An arginine juts from a helix of the target, a bacterial DUF4286 family protein, on a face it shares with glutamines, a leucine and more arginines. The binder is a nanobody. Every structure and binding effect here is computed, not measured.

Target: MIIYEVNLTVNNSVAEQYEKWLTDHIREMLSFEGFISADWYEVEGSESNKSVWSIHYRLKNRESLENYFREHAQRMRQEGLRRFAGKFSAHRRILLQKENLAAEA

Starting nanobody: QVQLVQSGGGLVQAGGSLRLSCAASVRTVSVGTMGWYRQAPGKQRELVADIGRSGSTHYADSGKGRFTISRDNAKNTVYLQMNRLKPEDTAVYYCHAILDDPYGDSAWGQGTQVTVSS

Co-folded model of the target and the binder:
């Protein structure tokens, strides 16, 4: 299990427009081979003029993520940049599941 | 990491031409999409044109038919040829590059002023 984490800081002047666009963007991401699901989080404690979100894409395996980087990533990143240049930033991490620990039933 | 160094701006009369250049300095990764954006005083930064590593281009309407983007992959350099310039093209022009890496590292150039006199 791999999480591709995309952290977004978005100027509130465009946050509503960005959120609407991002919903469709995430759905396209989920159309790619090996993308299982996406969890979209709002990050508490952001500055008053910014919205901070974290999207966790769950992927089947490393090969699926590498295929996304080769085939789609440049275009997908460019779509946001073309629309919102200078109004957002992105920071990305790859999280490798170490364990899944659950509460006992 | 990527650093972008721009050149080629300046003052030109309406109807004139300018060619902007931007060279990317990279360590070990390839440069992916490169592009040009502009920002006039009091306005949002907006796309002018971008170009993928394979040469696939995209142009915003404001400069379509007058501006040509190109790149030299051996030099990691992107160019913007601007013809039939209008006073409305007056702005600071910024280049941008996205690396071909998992983290999508990118950078903006320092900006170059283009001023088109009427």
């Amino acid at each position: 299990m791999i999480i591709y984490e995309v952290n977004l800081t978005v100027n509130n002047s465009v946050a509503e427009q960005y959120e609407k666009w991002l919903t469709d963007h995430i759905r396209e991401m989920l159309s790619f081979e090996g993308f299982i699901s996406a969890d979209w989080y709002e990050v508490e404690g952001s500055e008053s003029n910014k919205s901070v979100w974290s999207i966790h894409y769950r992927l089947k395996n490393r090969e699926s993520l590498e295929n996304y980087f080769r085939e789609h990533a440049q275009r997908m990143r460019q779509e946001g940049l073309r629309r919102f240049a200078g109004k957002f930033s992105a920071h990305r991490r790859i999280l490798l599941q170490k364990e899944n620990l659950a509460a006992e039933a | 990491q990527v650093q972008l160094v721009q050149s080629g701006g300046g003052l030109v009369q309406a109807g004139g031409s300018l060619r902007l250049s931007c060279a990317a300095s990279v360590r070990t990764v390839s440069v992916g999409t490169m592009g040009w954006y502009r920002q006039a005083p009091g306005k949002q930064r907006e796309l002018v044109a971008d170009i993928g590593r394979s040469g696939s281009t995209h142009y915003a309407d404001s400069g379509k038919g007058r501006f040509t983007i190109s790149r030299d992959n051996a030099k990691n350099t992107v160019y913007l040829q601007m013809n039939r310039l209008k006073p409305e093209d007056t702005a600071v022009y910024y280049c941008h590059a996205i690396l071909d890496d998992p983290y999508g590292d990118s950078a903006w150039g320092q900006g170059t002023q283009v001023t088109v006199s009427s």

Numbering runs sequentially along each chain. At the start, the binder's CDR1 meets target Q74 and Q78, CDR2 meets Q78 and R82, and CDR3 reaches across the helix to I94 on a strand. Framework residues cover target L81 and A85. Replacements are always in the binder, and each mutant is compared with the baseline, the best design so far.

Does G32L make the nanobody stickier? No, it is predicted to be far less sticky. G32 in CDR1 only grazes target Q74, and with leucine no reliable pose emerges. The bulky, greasy side chain may fit poorly here.

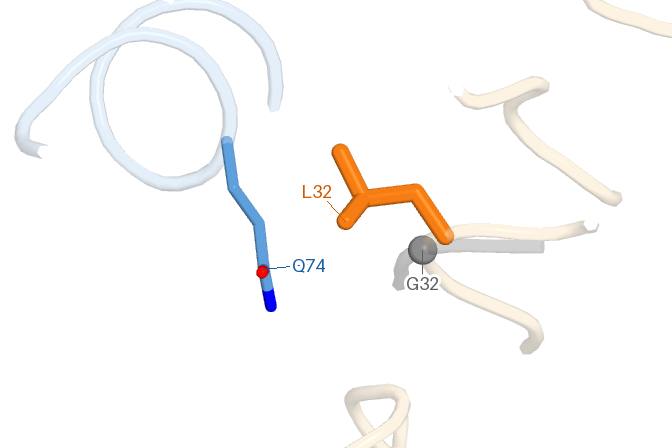
G32L beside target Q74, with the old residue gray, the new one orange and the target blue. Only one of the repeated predictions is pictured each time, with dashes for its possible hydrogen bonds; the text counts only contacts that most of the models share.

After T33Y and D101F, does the binder attach better? No, it is predicted to attach less well. T33 in CDR1 hydrogen-bonds to target Q74, and the backbone of D101 in CDR3 to target R77. Large rings might disturb either bond, but the mutant's placement is uncertain.

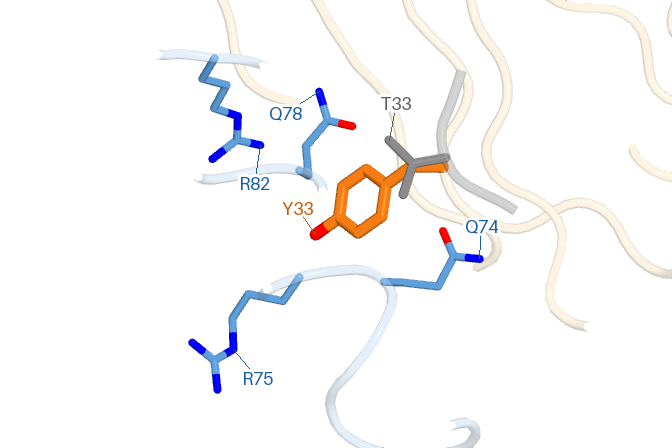
T33Y with target Q74, R75, Q78 and R82.

Is D50N with G104P affinity-enhancing, affinity-reducing or neutral? It is computed to be strongly affinity-reducing, with no dependable pose. D50 in CDR2 hydrogen-bonds to target Q78 and forms a salt bridge with R82. Asparagine removes that charge, while proline constrains CDR3 near target R77 and R92. Either could be responsible.

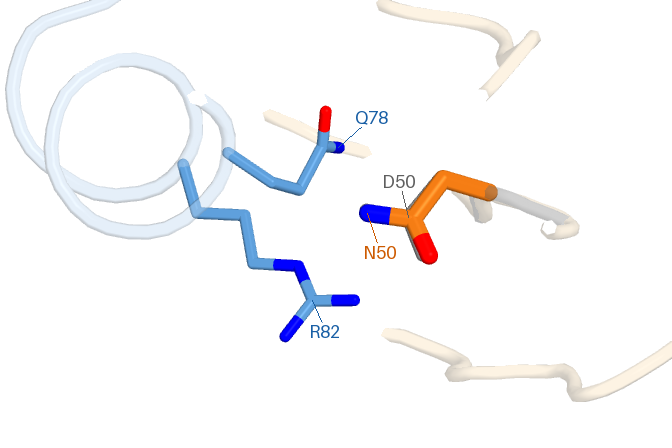
D50N laid onto the baseline pose, with target Q78 and R82.

Is the D100Q mutant stickier? No, it is modelled as about equally sticky. This CDR3 residue trades a hydrogen bond to target Q74 for simple packing. The binder's D101 also loses its bond to target R77, while framework R45 gains contact with target A85. The aspartate appears dispensable.

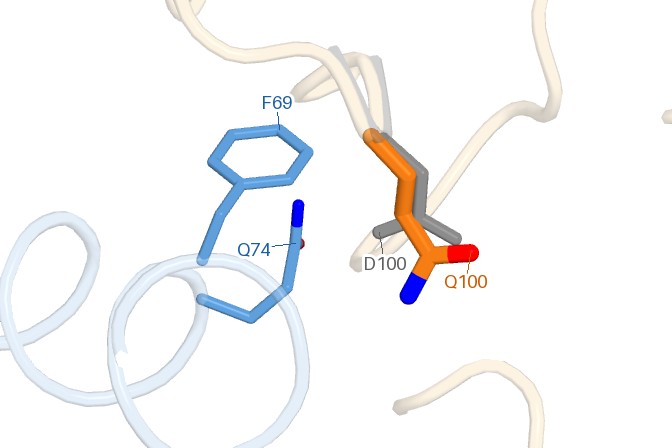
D100Q with target F69 and Q74.

Do P102A and G104D improve attachment? No, predicted attachment is weaker. In CDR3, alanine keeps proline's contact with target F69 but loses I94 and the backbone bond to R77, which the new aspartate merely brushes. Gains elsewhere, including a salt bridge from D105 to target R92, apparently do not compensate.

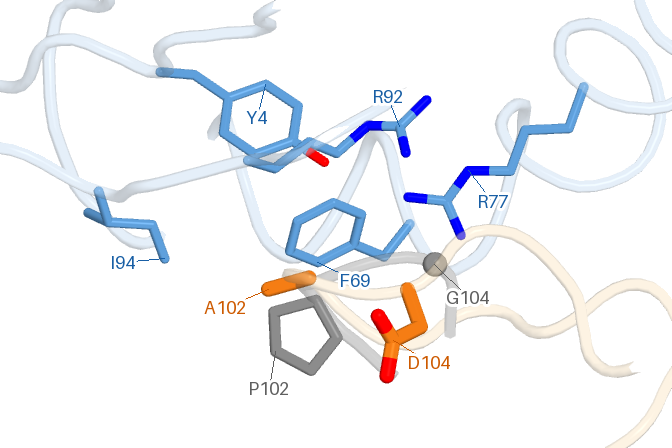
P102A and G104D with target Y4, F69, R77, R92 and I94.

How should I98F with D100R be classified? It is predicted to be affinity-enhancing and becomes the baseline. In CDR3, I98 lies against target Q74, R77 and L81, whereas F98 lies against R77, Q78 and L81. R100 gives up the hydrogen bond to target Q74. The ring may cover the helix better, though neither replacement is tested alone.

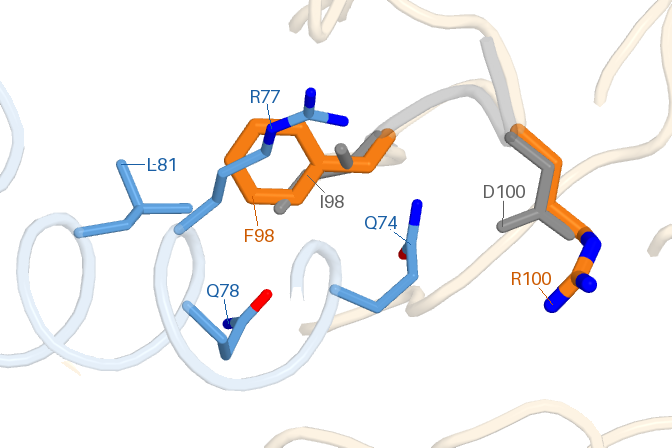
I98F and D100R with target Q74, R77, Q78 and L81.

Do R100Q and D105R make the binder stickier? Yes, it is predicted to be stickier, and both are kept. Q100 rests against target Q74, which R100 hardly reaches. Position 105, also in CDR3, has no lasting target contact before or after. Closer packing may help, but an indirect effect of R105 is also possible.

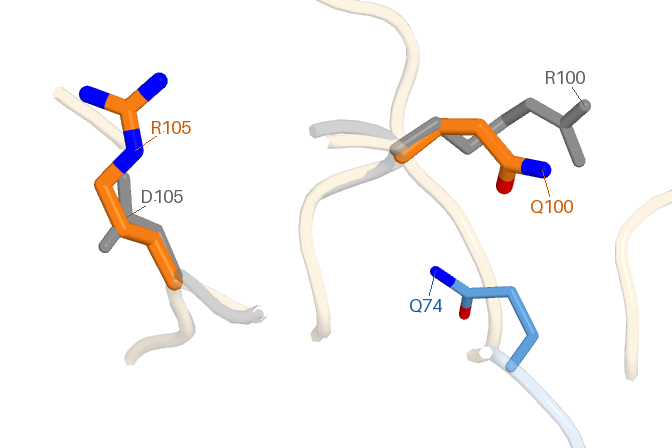
R100Q and D105R with target Q74.

With D50G and Y103N, does the binder attach better? No, it is expected to attach far less well. Glycine removes the side chain that engages target Q78 and R82, and asparagine replaces the CDR3 ring beside target I94. The mutant cannot be placed reliably, and either loss could matter.

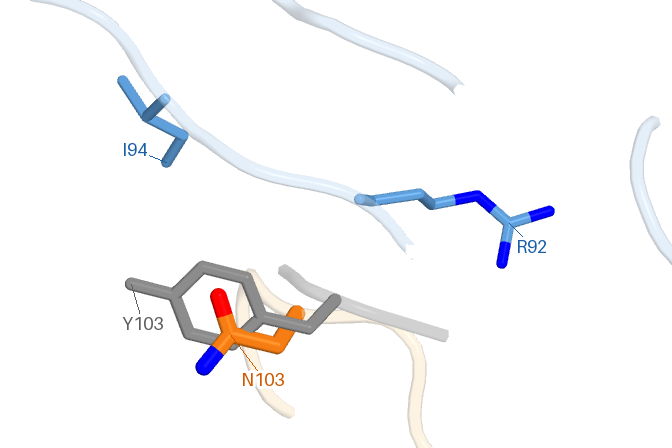
Y103N with target R92 and I94.

Does D50H with F98Y enhance affinity, reduce it or leave it alone? Predicted affinity falls sharply. H50 still touches target Q78 but loses the hydrogen bond and the R82 salt bridge. Y98 gains a bond to the backbone of target R77 but leaves Q78. The binder's Q44, H58 and L99 also lose contacts, suggesting wider loosening.

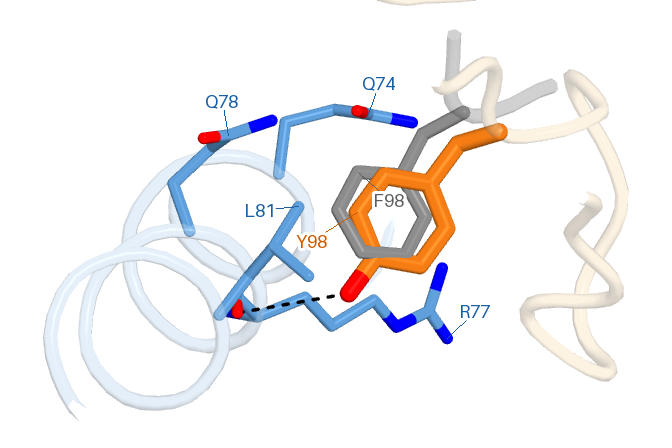
F98Y with target Q74, R77, Q78 and L81.

Is the binder stickier with Y103H and G104R? No, it is computed to be far less sticky, and no convincing pose is found. Histidine offers target I94 less hydrophobic surface, while arginine brings bulk and positive charge near target R77 and R92. Both are plausible causes.

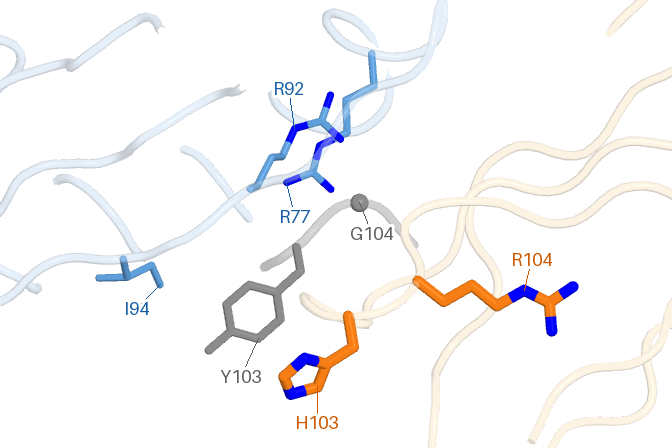
Y103H and G104R laid onto the baseline pose, with target R77, R92 and I94.

Is attachment better after D50L and L99I? No, it is predicted to be far worse, with the binding pose unresolved. Leucine cannot reproduce aspartate's polar bonds to target Q78 and R82. Isoleucine might also disturb CDR3 where the L99 backbone bonds to target Q74.

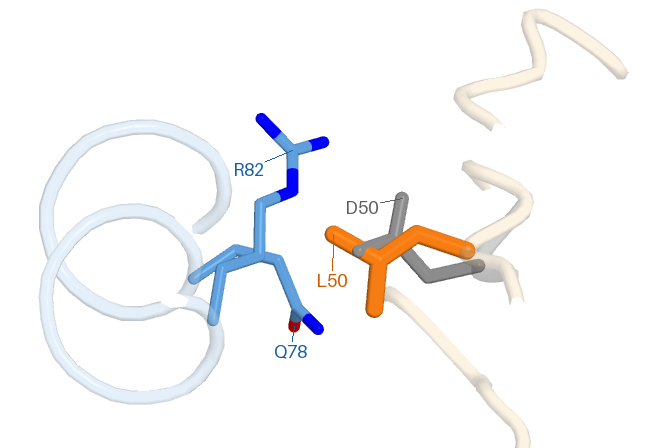
D50L laid onto the baseline pose, with target Q78 and R82.

Is D50Q with G104L enhancing, reducing or neutral? It is modelled as strongly affinity-reducing. Glutamine lacks the charge that pairs with target R82, and leucine may crowd the space near target R77 and R92. Without a trustworthy pose, both explanations remain inferences.

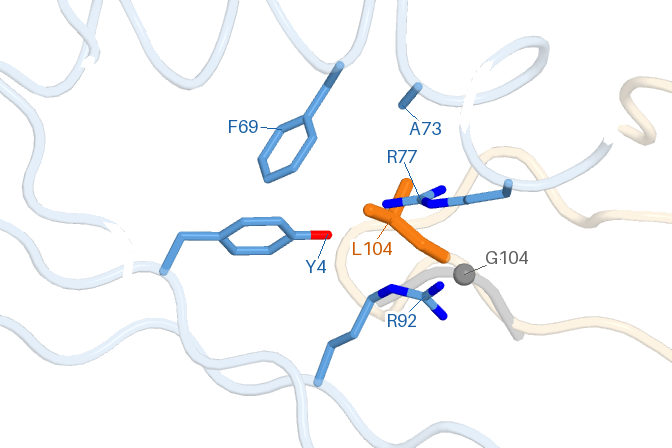
G104L laid onto the baseline pose, with target Y4, F69, A73, R77 and R92.

Does T33S add stickiness? No, predicted stickiness is about the same, so threonine stays. Serine preserves the bonds to target Q74 and adds one to Q78. The binder's Y37 and D50 lose their own bonds to Q78, and Y37 engages target R82. A small hydroxyl-bearing side chain seems sufficient.

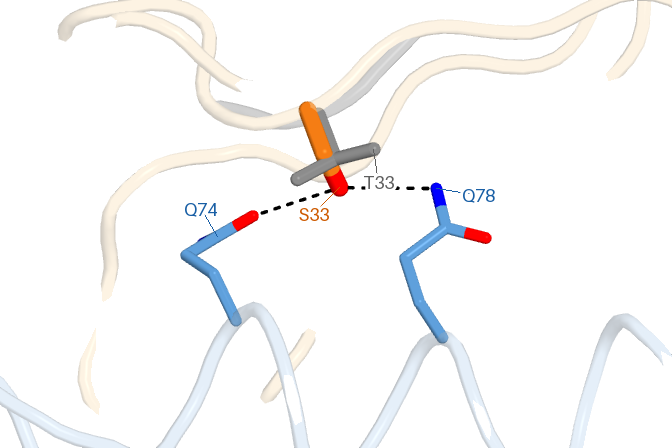
T33S with target Q74 and Q78.

After T33R and L99Y, does the nanobody attach better? No, it is computed to attach less well. Both positions lose their hydrogen bonds to target Q74. R33 now sits near target R82, where like charges probably repel, and Y99 finds no steady partner.

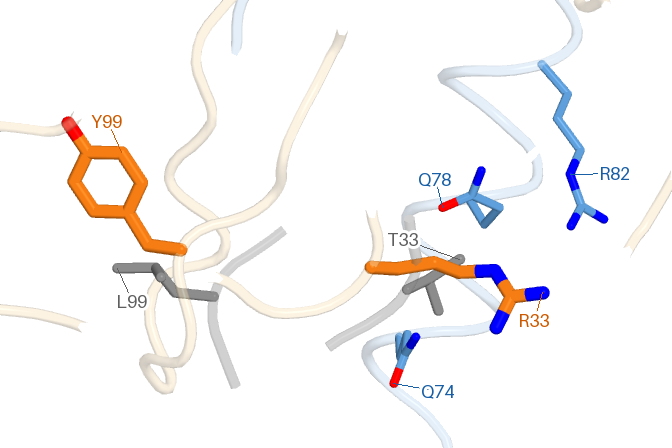
T33R and L99Y with target Q74, Q78 and R82.

How should G32D be classified? Its predicted effect on affinity is neutral, so glycine stays. Aspartate makes fuller contact with target Q74, but the binder's T33 and L99 lose their backbone bonds to that residue. Gains and losses may cancel. Evidently this position can accept a side chain other than leucine.

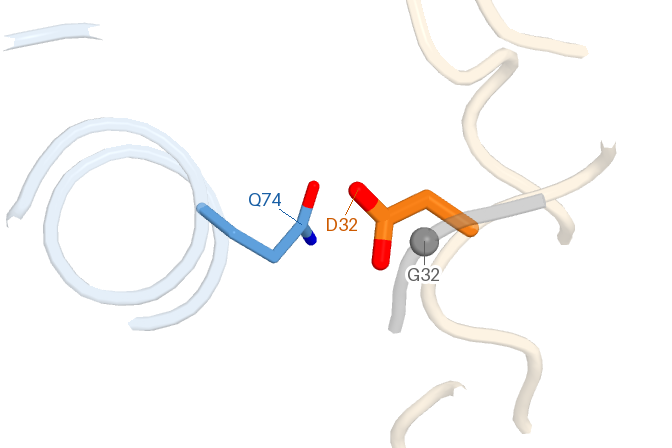
G32D with target Q74.

Does L99I alone make the binder stickier? No, it is predicted to be less sticky. The backbone bond to target Q74 survives, but P102 loses a backbone bond that the baseline makes to target Y4. Branching near the backbone may shift CDR3. The drop is smaller than when D50L accompanies it, suggesting that D50L carries its own cost.

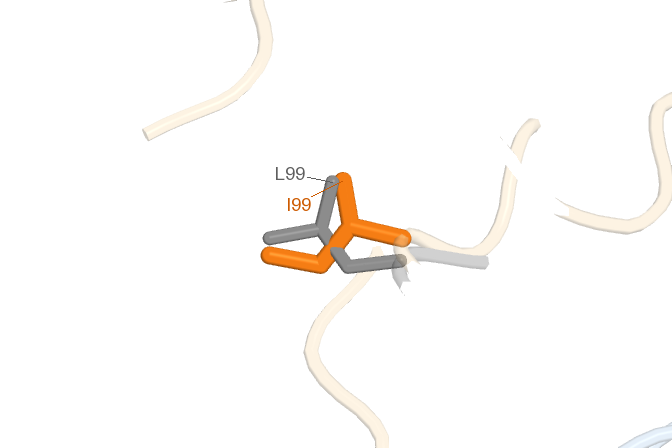
L99I, with no target residue near enough to draw.

Does G52Y help the binder attach? Yes, it is predicted to attach better, and this mutant becomes the baseline. G52 in CDR2 has no steady target contact, whereas tyrosine lies against target Q74 and R75 and hydrogen-bonds to R82. Its ring seems to fill unused space while its hydroxyl suits the polar surroundings.

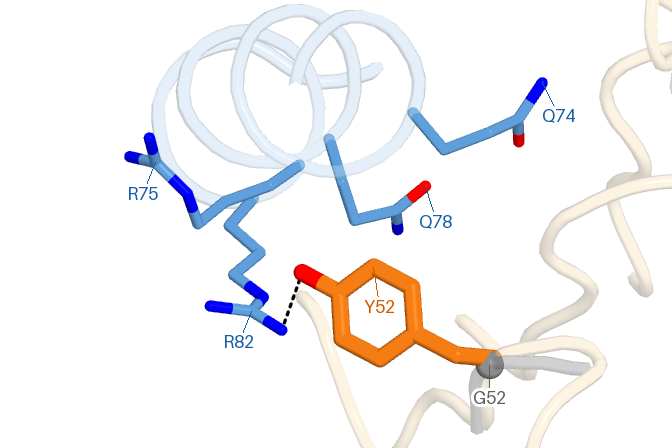
G52Y with target Q74, R75, Q78 and R82.

Is D50E with P102A affinity-enhancing, affinity-reducing or neutral? It is computed to be affinity-reducing. Both positions keep their contacts, including the salt bridge, but Y37 loses its hydrogen bond to target Q78, and Y52 its bond to target R82. The longer acid may displace its neighbours, or alanine may slacken CDR3.

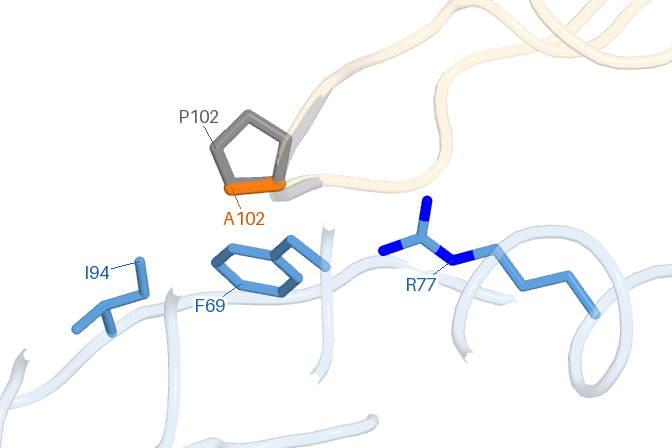
P102A with target F69, R77 and I94.

The best design overall carries G52Y, I98F, D100Q and D105R. It is predicted to bind far better than the start, with a confidently modelled interface.

Final nanobody: QVQLVQSGGGLVQAGGSLRLSCAASVRTVSVGTMGWYRQAPGKQRELVADIYRSGSTHYADSGKGRFTISRDNAKNTVYLQMNRLKPEDTAVYYCHAFLQDPYGRSAWGQGTQVTVSS

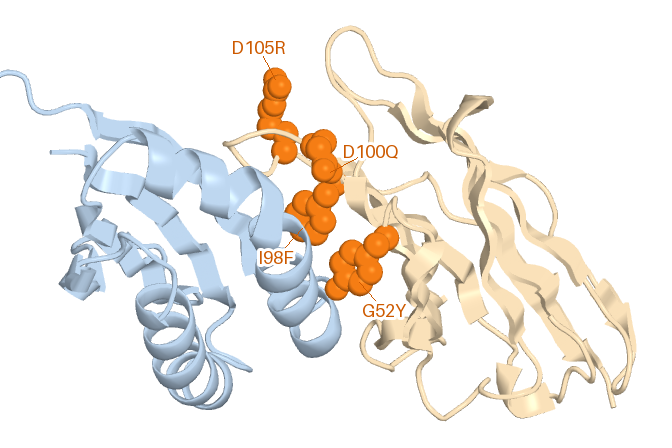
The final complex, with the target pale blue, the binder pale orange and the side chains that differ from the start as orange spheres.

The predictions favor a binder that meets the target helix with both polar bonds and rings. Aspartate at binder position 50 pairs with target Q78 and R82, and every mutant replacing it fares worse, although each carries a second replacement. Tyrosine suits position 52, and threonine or serine suits 33. F98 and Q100, each introduced as part of a pair, lie along the helix, while Y37, H96 and W108 cover target L81. Toward target Y4, F69, R92 and I94, the predictions favor keeping the binder's P102, Y103 and G104.

They disfavor leucine at 32 and isoleucine at 99. Paired replacements also suggest avoiding bulk at 33 or 104, loss of the negative charge at 50, and positive charges placed directly against the target's arginines.